Substitutions in a minibinder against a Betta splendens protein

The target was NACHT, LRR and PYD domains-containing protein 14-like from Betta splendens, possibly a single domain of it.

Target sequence: MKSNPSHLKYLNLSHNKLQDSGVKHLCRFLESRDCRLGTLRLSWCSLSEISCDSLGSALKSNPSHLKHLDLSDNKLQDSGVKHLCRCLESRDCQLETVRLHYCSLSEISWFYLSEALKCNPSLLTQLDLRGNVRDRYSVRLCYQEQCPDCRPLILRCIW

Starting binder: SSRLKDALKAVYEIQRAPEKASGETYEEAIRVVREGAPKKEASAIERGLRKLRKGEASNNDKSELFDATTAAMDAAQ

Computed backbone of the complex, before any changes:
Amino acid sequence: MKSNPSHLKYLNLSHNKLQDSGVKHLCRFLESRDCRLGTLRLSWCSLSEISCDSLGSALKSNPSHLKHLDLSDNKLQDSGVKHLCRCLESRDCQLETVRLHYCSLSEISWFYLSEALKCNPSLLTQLDLRGNVRDRYSVRLCYQEQCPDCRPLILRCIW
Amino acid sequence: SSRLKDALKAVYEIQRAPEKASGETYEEAIRVVREGAPKKEASAIERGLRKLRKGEASNNDKSELFDATTAAMDAAQ
């Protein structure tokens, strides 16, 4: 990770038991102004909401190139999503897709995400929350939260 | 079709616990996906599931399987 950081555009560490401590090391790289990473995938990494706090802060401090984020299959919970919203609500945020399959989320996460997107609606085009809570209320919220001033958002909450 | 969507859900469940799925579960998922999903995704899913069953799937193989499954599910919507 440390050598040639300005050339690294794609990083997939999925299926590694990084845990929260491993993510703290990754965040030092993500905070570097030489980091030009466009895609970050950390699915199945045994992460918790603690990792989301670290990631949200790092991505907020250096948001300029990351377009695709996948944190699927980590027990992030609603509190983890709230931490990630610090990045999503930044006007410098370049994220186009966010994937959060099977993250132990409820409709509260949808509320956090919708509020963050009102602050910075312009670039996100895909948000995938499948494999989380699927009650009728959550489905309605996912369908209703289109920003009229934004690009069309493909919001996926159910299979 | 609903058979394809159910098979793709099964493919996700296999990925969550590969060692708990029977050989017949793998083969049924492969068969339904082969019949119903676009050829590119179906081939990638079959390849990924066979490697996963043998315990030979690399982390890249697992990510490719996950992506192909998601693309096939999106096409089925």

Every structure, and every verdict on whether binding rose, fell or held, came from computation rather than measurement.

Variant 1. For p.Thr70Asp, the predicted direction of binding was downward. Thr70, on the binder's fourth helix, had only grazed the target's Arg99, His101, Asp128 and Arg130. With aspartate there, no reliable pose emerged. A new negative charge near Asp128 may have been unwelcome despite the neighbouring arginines. The starting design remained the template, the best so far.

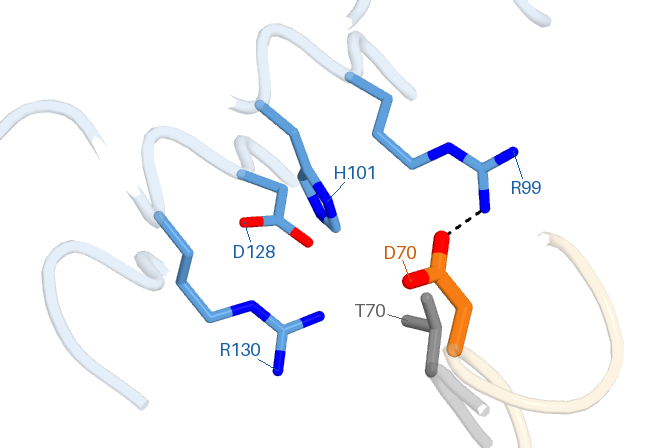
The site of p.Thr70Asp with target Arg99, His101, Asp128 and Arg130, showing the old side chain in gray, the new one in orange and target residues in blue. These views use one predicted model apiece and draw its polar contacts as dashes; the discussion ignores those that don't recur across predictions.

Variant 2. When p.Tyr12Leu was applied, predicted binding went down. Tyr12, on the binder's first helix, had rested against the target's His101 and Trp159, and the leucine variant could not be placed with confidence. This template may have depended on the reach of the aromatic ring, so tyrosine stayed.

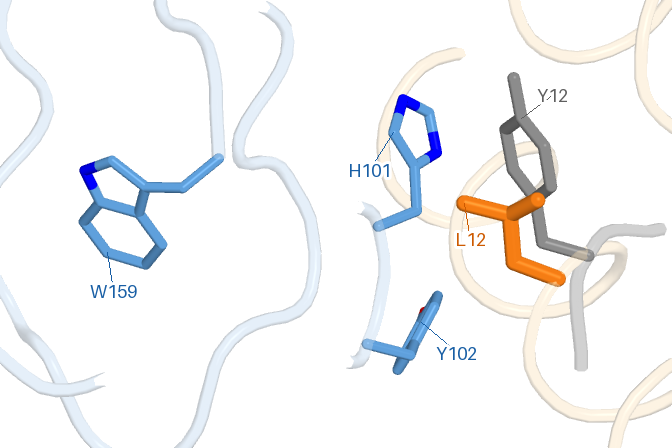
Close-up of p.Tyr12Leu with target His101, Tyr102 and Trp159.

Variant 3. Once the binder took on p.Asp74Trp, its modelled engagement was severely impaired. Asp74, on the fourth helix, had formed salt bridges with the target's Arg130 and Arg156 and lain against the latter. The variant had no dependable pose, probably because a bulky, neutral ring could not replace that charge pairing. It was discarded.

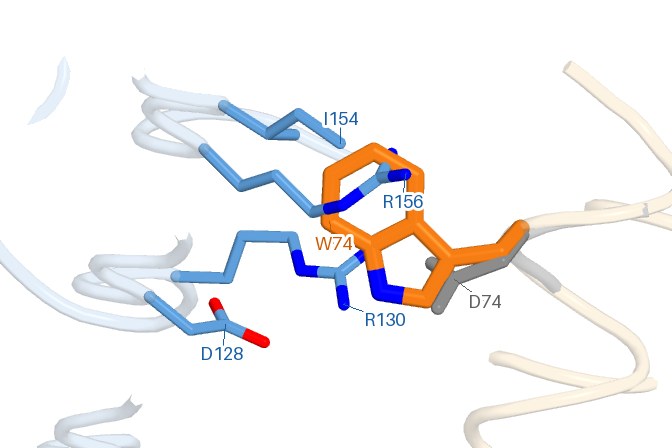
The p.Asp74Trp variant laid onto the earlier design's pose, with target Asp128, Arg130, Ile154 and Arg156.

Variant 4. Swapping in p.Lys62Arg left a design predicted to bind much like the template. At this fourth-helix position, lysine and arginine both leaned on the target's His15. Either long, positive side chain apparently served, and lysine was retained.

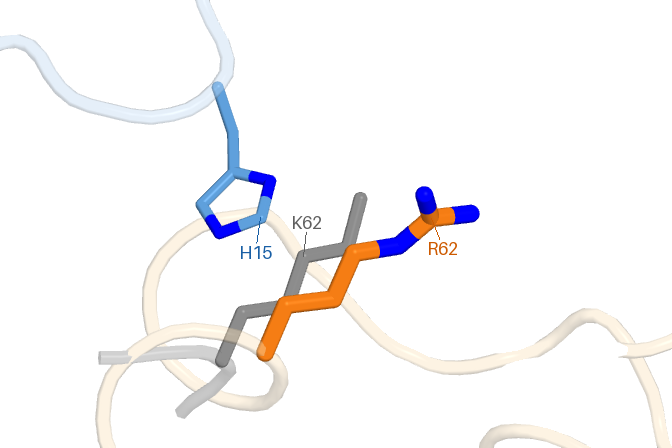
Close-up of p.Lys62Arg with target His15.

Variant 5. With p.Phe66Glu, computed binding moved sharply upward. Phe66, on the fourth helix, had packed against the target's Ser72, Arg99 and His101, whereas glutamate hydrogen-bonded to its His15 and Ser43. Elsewhere, binder Thr70 settled against target His101, and binder Gln77 gained a hydrogen bond to target Arg130. This polar patch seemed to suit a hydrogen-bond acceptor better than a hydrophobic ring, and the exchange may have reseated the helix. This variant became the template.

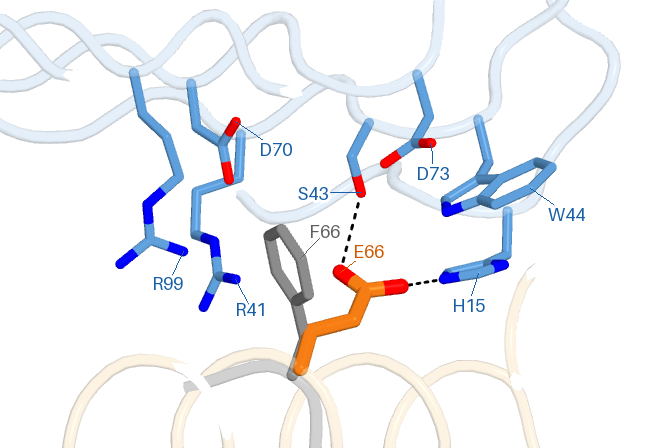
Close-up of p.Phe66Glu with the target's His15, Arg41, Ser43, Trp44, Asp70, Asp73 and Arg99.

Variant 6. Applying p.Lys5Glu made predicted binding go up. Neither residue at this first-helix position kept a steady contact with the target, so the contacts did not explain the gain. A longer-range attraction to the target's arginine-rich face was one possibility. Glu5 joined Glu66 in the template.

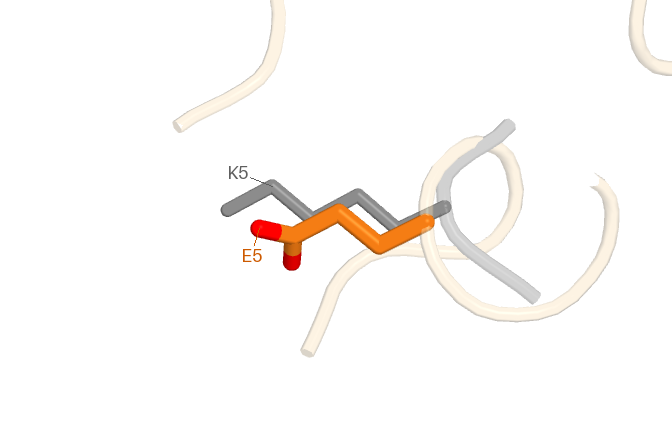
Close-up of p.Lys5Glu, with no target residue near enough to be drawn.

Variant 7. With p.Lys9Thr in the binder, engagement was expected to be impaired. Lys9, on the first helix, had lain against the target's Trp159, and threonine did so too, leaving no obvious cause for the decline. A short, branched side chain might have covered the ring less well or supported the helix less. Lysine stayed.

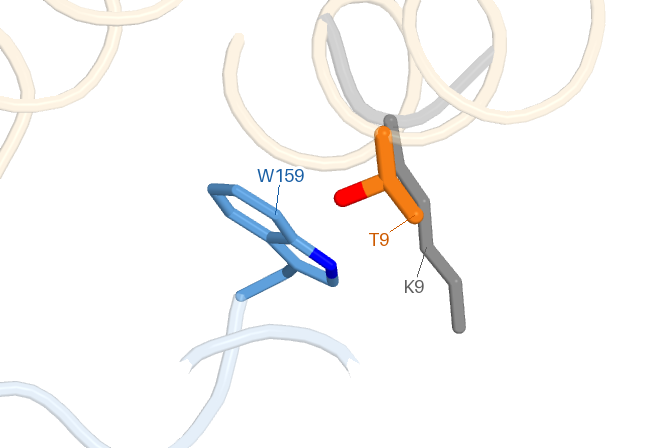
Close-up of p.Lys9Thr with target Trp159.

Variant 8. Swapping in p.Glu66Asp gave a weaker predicted binder. Glutamate had hydrogen-bonded to the target's His15 and Ser43, but aspartate, shorter by a methylene, merely brushed His15 and Trp44. Since the charge was unchanged, reach appeared to matter at this position. The template kept Glu66.

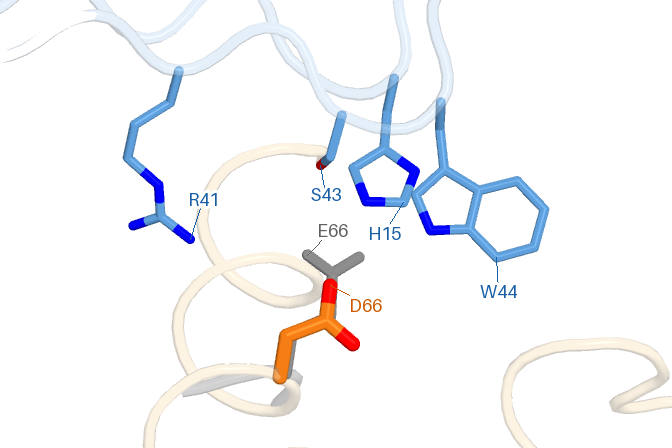
Close-up of p.Glu66Asp with target His15, Arg41, Ser43 and Trp44.

Variant 9. For p.Met73Leu, the modelled trend in binding was downward. Met73, on the fourth helix, had packed against the target's Trp159. Leucine kept that contact and also met target Arg130, so lost contacts were not the explanation. Perhaps flexible, sulfur-bearing methionine fitted the indole ring better than a branched side chain could. The substitution was dropped.

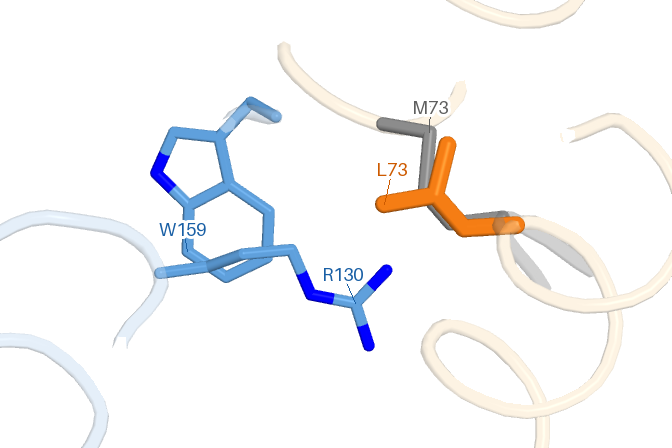
Close-up of p.Met73Leu with target Arg130 and Trp159.

Variant 10. When p.Gln77Leu was introduced, predicted binding fell steeply. Gln77, the binder's last residue, just past the fourth helix, had hydrogen-bonded to the target's Arg130 and to the backbone of its Ile158. Leucine, which has no polar side-chain group, only skimmed Arg130 and Arg156. Binder Thr70 also lost its packing against target His101, as did binder Asp74 against target Arg156. The amide seemed to have secured this end of the helix, and it was retained.

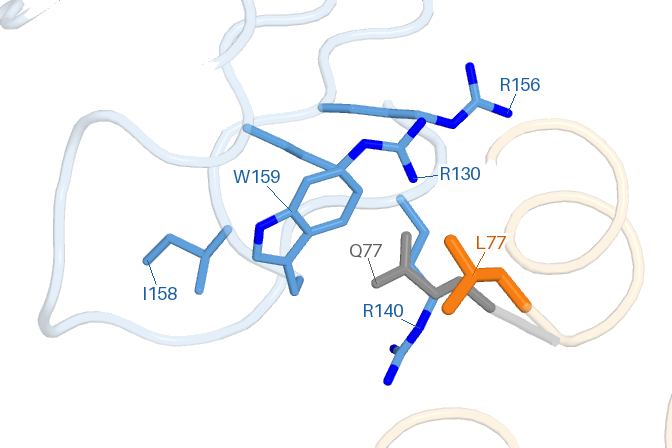
Close-up of p.Gln77Leu with target Arg130, Arg140, Arg156, Ile158 and Trp159.

Variant 11. On taking p.Gln15Met, the binder was predicted to engage less well. Both side chains at this first-helix position made only glancing contact with the target's Trp44. Farther away, binder Asn59 gained a hydrogen bond to target Asn16, but binder Glu66 came close to the similarly charged target Asp73. That repulsion may have outweighed the new bond. The template was unchanged.

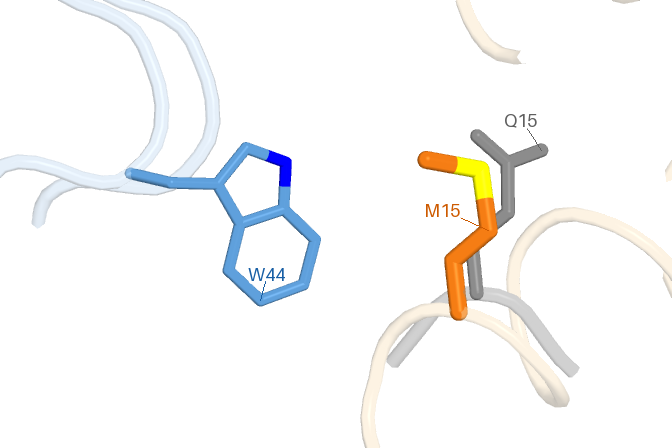
Close-up of p.Gln15Met with target Trp44.

Variant 12. Putting in p.Tyr12Phe produced a binder with about the template's predicted strength. Tyr12 by now packed against the target's His101, Tyr102 and Trp159, and phenylalanine kept Tyr102 and Trp159 while giving up His101. The hydroxyl and the His101 contact thus looked dispensable, although tyrosine remained in the template.

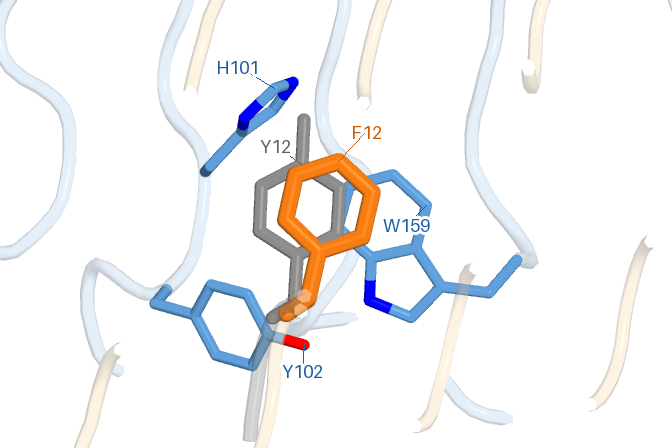
Close-up of p.Tyr12Phe with target His101, Tyr102 and Trp159.

Variant 13. With p.Arg16His, the computed direction was downward. Arg16, on the first helix, had packed against the target's Trp44 and Tyr102 and formed a salt bridge with its Asp73. Histidine preserved the packing but offered Asp73 a hydrogen bond instead. Being shorter and mostly uncharged, it was probably a poorer partner for the carboxylate. Arginine stayed.

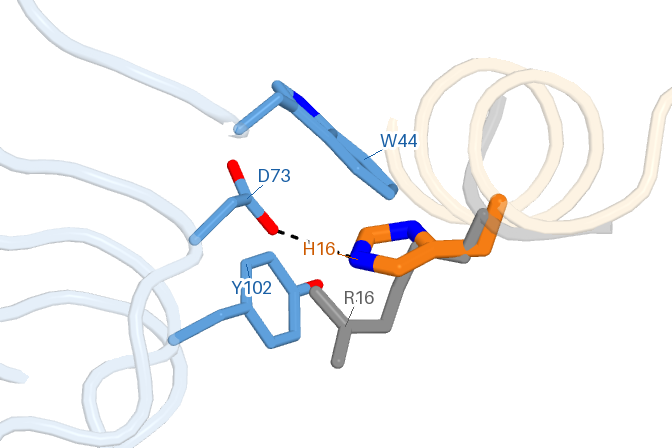
Close-up of p.Arg16His with target Trp44, Asp73 and Tyr102.

Variant 14. When p.Glu13Ile was applied, modelled binding dropped. Glu13, also on the first helix, had hydrogen-bonded to the target's Tyr102, while isoleucine found no lasting contact. Giving up a polar interaction with no packing in return plausibly accounted for the loss, and the substitution was set aside.

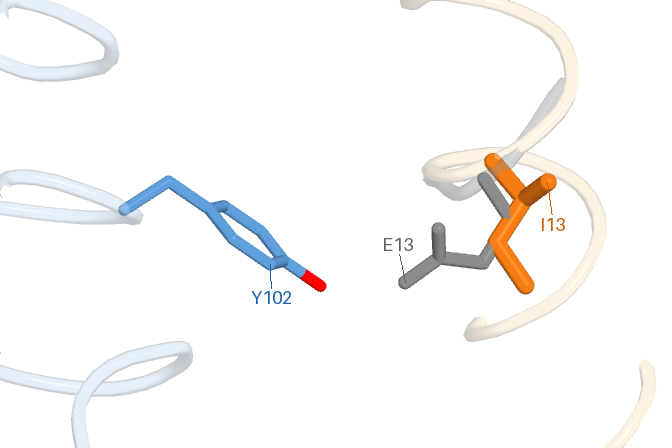
Close-up of p.Glu13Ile with target Tyr102.

Variant 15. When the binder took on p.Thr70Asp again, now alongside Glu5 and Glu66, predicted engagement was greatly impaired. Threonine had packed against the target's Arg99 and His101. Aspartate formed a salt bridge with Arg99 but sat close to the negative charge of target Asp128. Binder Glu66 gained a salt bridge to target Arg41, while binder Gln77 lost its bond to the backbone of target Ile158. Repulsion from Asp128, consistent with variant 1, may have cost more than the new bridges returned. Thr70 was kept.

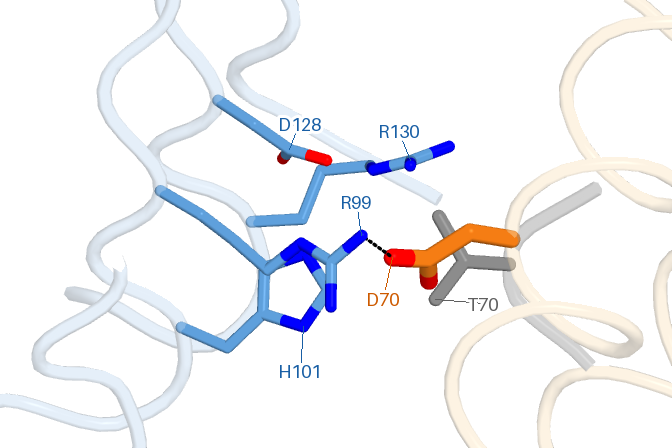
Close-up of p.Thr70Asp with target Arg99, His101, Asp128 and Arg130.

Variant 16. Swapping p.Tyr12Leu into this later template yielded a stronger predicted binder. Where tyrosine had met the target's His101, Tyr102 and Trp159, leucine packed only against Trp159. Binder Glu66 also lost its hydrogen bond to target Ser43, and binder Thr70 its packing against target Arg99 and His101, so the contacts did not account for the gain. The same substitution had lowered predicted binding in variant 2, before Glu5 and Glu66 arrived; either or both may have made the ring unnecessary. Leu12 entered the template.

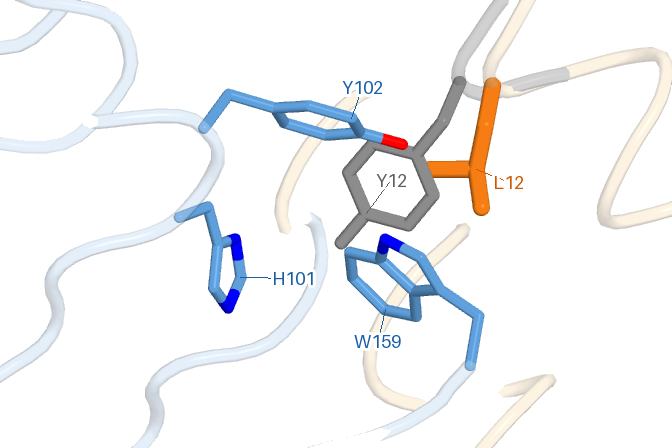
Close-up of p.Tyr12Leu with target His101, Tyr102 and Trp159.

Variant 17. For p.Ala76Leu, predicted binding showed no clear movement. Neither residue, near the end of the fourth helix, touched the target consistently, so the extra hydrophobic bulk apparently had nothing to act on. Alanine remained.

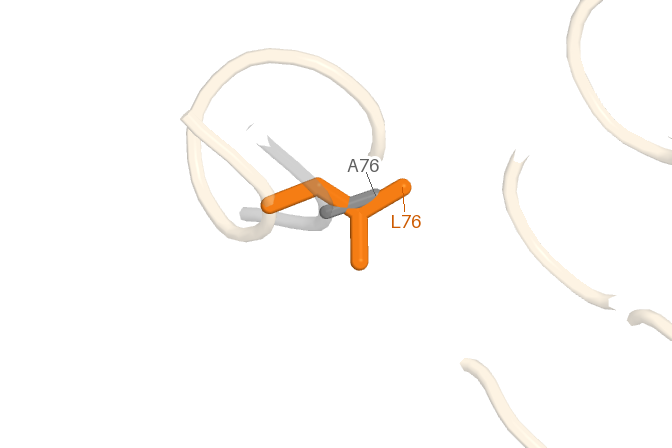
Close-up of p.Ala76Leu, with no target residue within drawing range.

The best design overall was variant 16, carrying p.Lys5Glu, p.Tyr12Leu and p.Phe66Glu. Its interface was modelled with confidence, and it was predicted to bind far better than the starting design.

Final binder: SSRLEDALKAVLEIQRAPEKASGETYEEAIRVVREGAPKKEASAIERGLRKLRKGEASNNDKSELEDATTAAMDAAQ

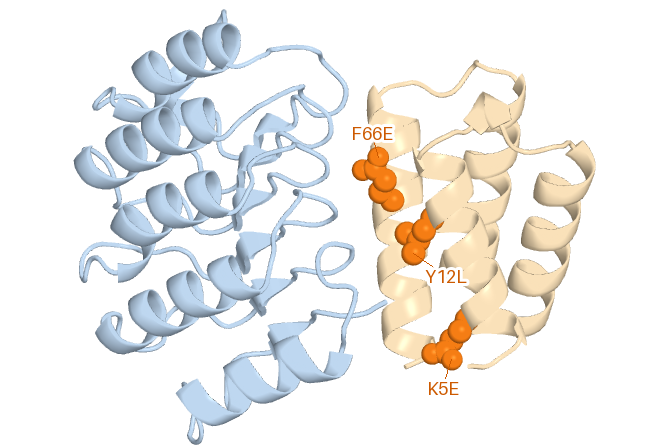
The whole final complex, with the target in pale blue, the binder in pale orange and the side chains that differ from the start as orange spheres.

What the predictions favored against this target was, first, a polar fourth helix with well-placed acids. Binder Asp74 paired with target Arg130 and Arg156, and binder Asp67, never varied, with target Arg41 and Arg99. Position 66 did best with glutamate, which in the final model hydrogen-bonded to target His15 and Trp44. Binder Asn59 and Lys62 also met target His15, and binder Ser63 bonded to target Asn12; of these, only position 62 was varied, and it accepted arginine.

They also favored a positive Arg16 on the binder, facing target Asp73 beside Trp44 and Tyr102, and nonpolar cover for target Trp159 from binder Met73 and position 12, where leucine was preferred only with Glu5 and Glu66 present. Glu5 helped without steady contact. Binder Lys9, Glu13, Gln15 and especially Gln77 outperformed their replacements, although they were not among the final model's main contacts.

The predictions argued against aspartate at binder position 70, near target Asp128, against shortening Glu66, and against hydrophobic replacements for Glu13, Asp74 or Gln77. They also discouraged judging a substitution by added contacts alone, or assuming that its effect would carry over from one template to the next.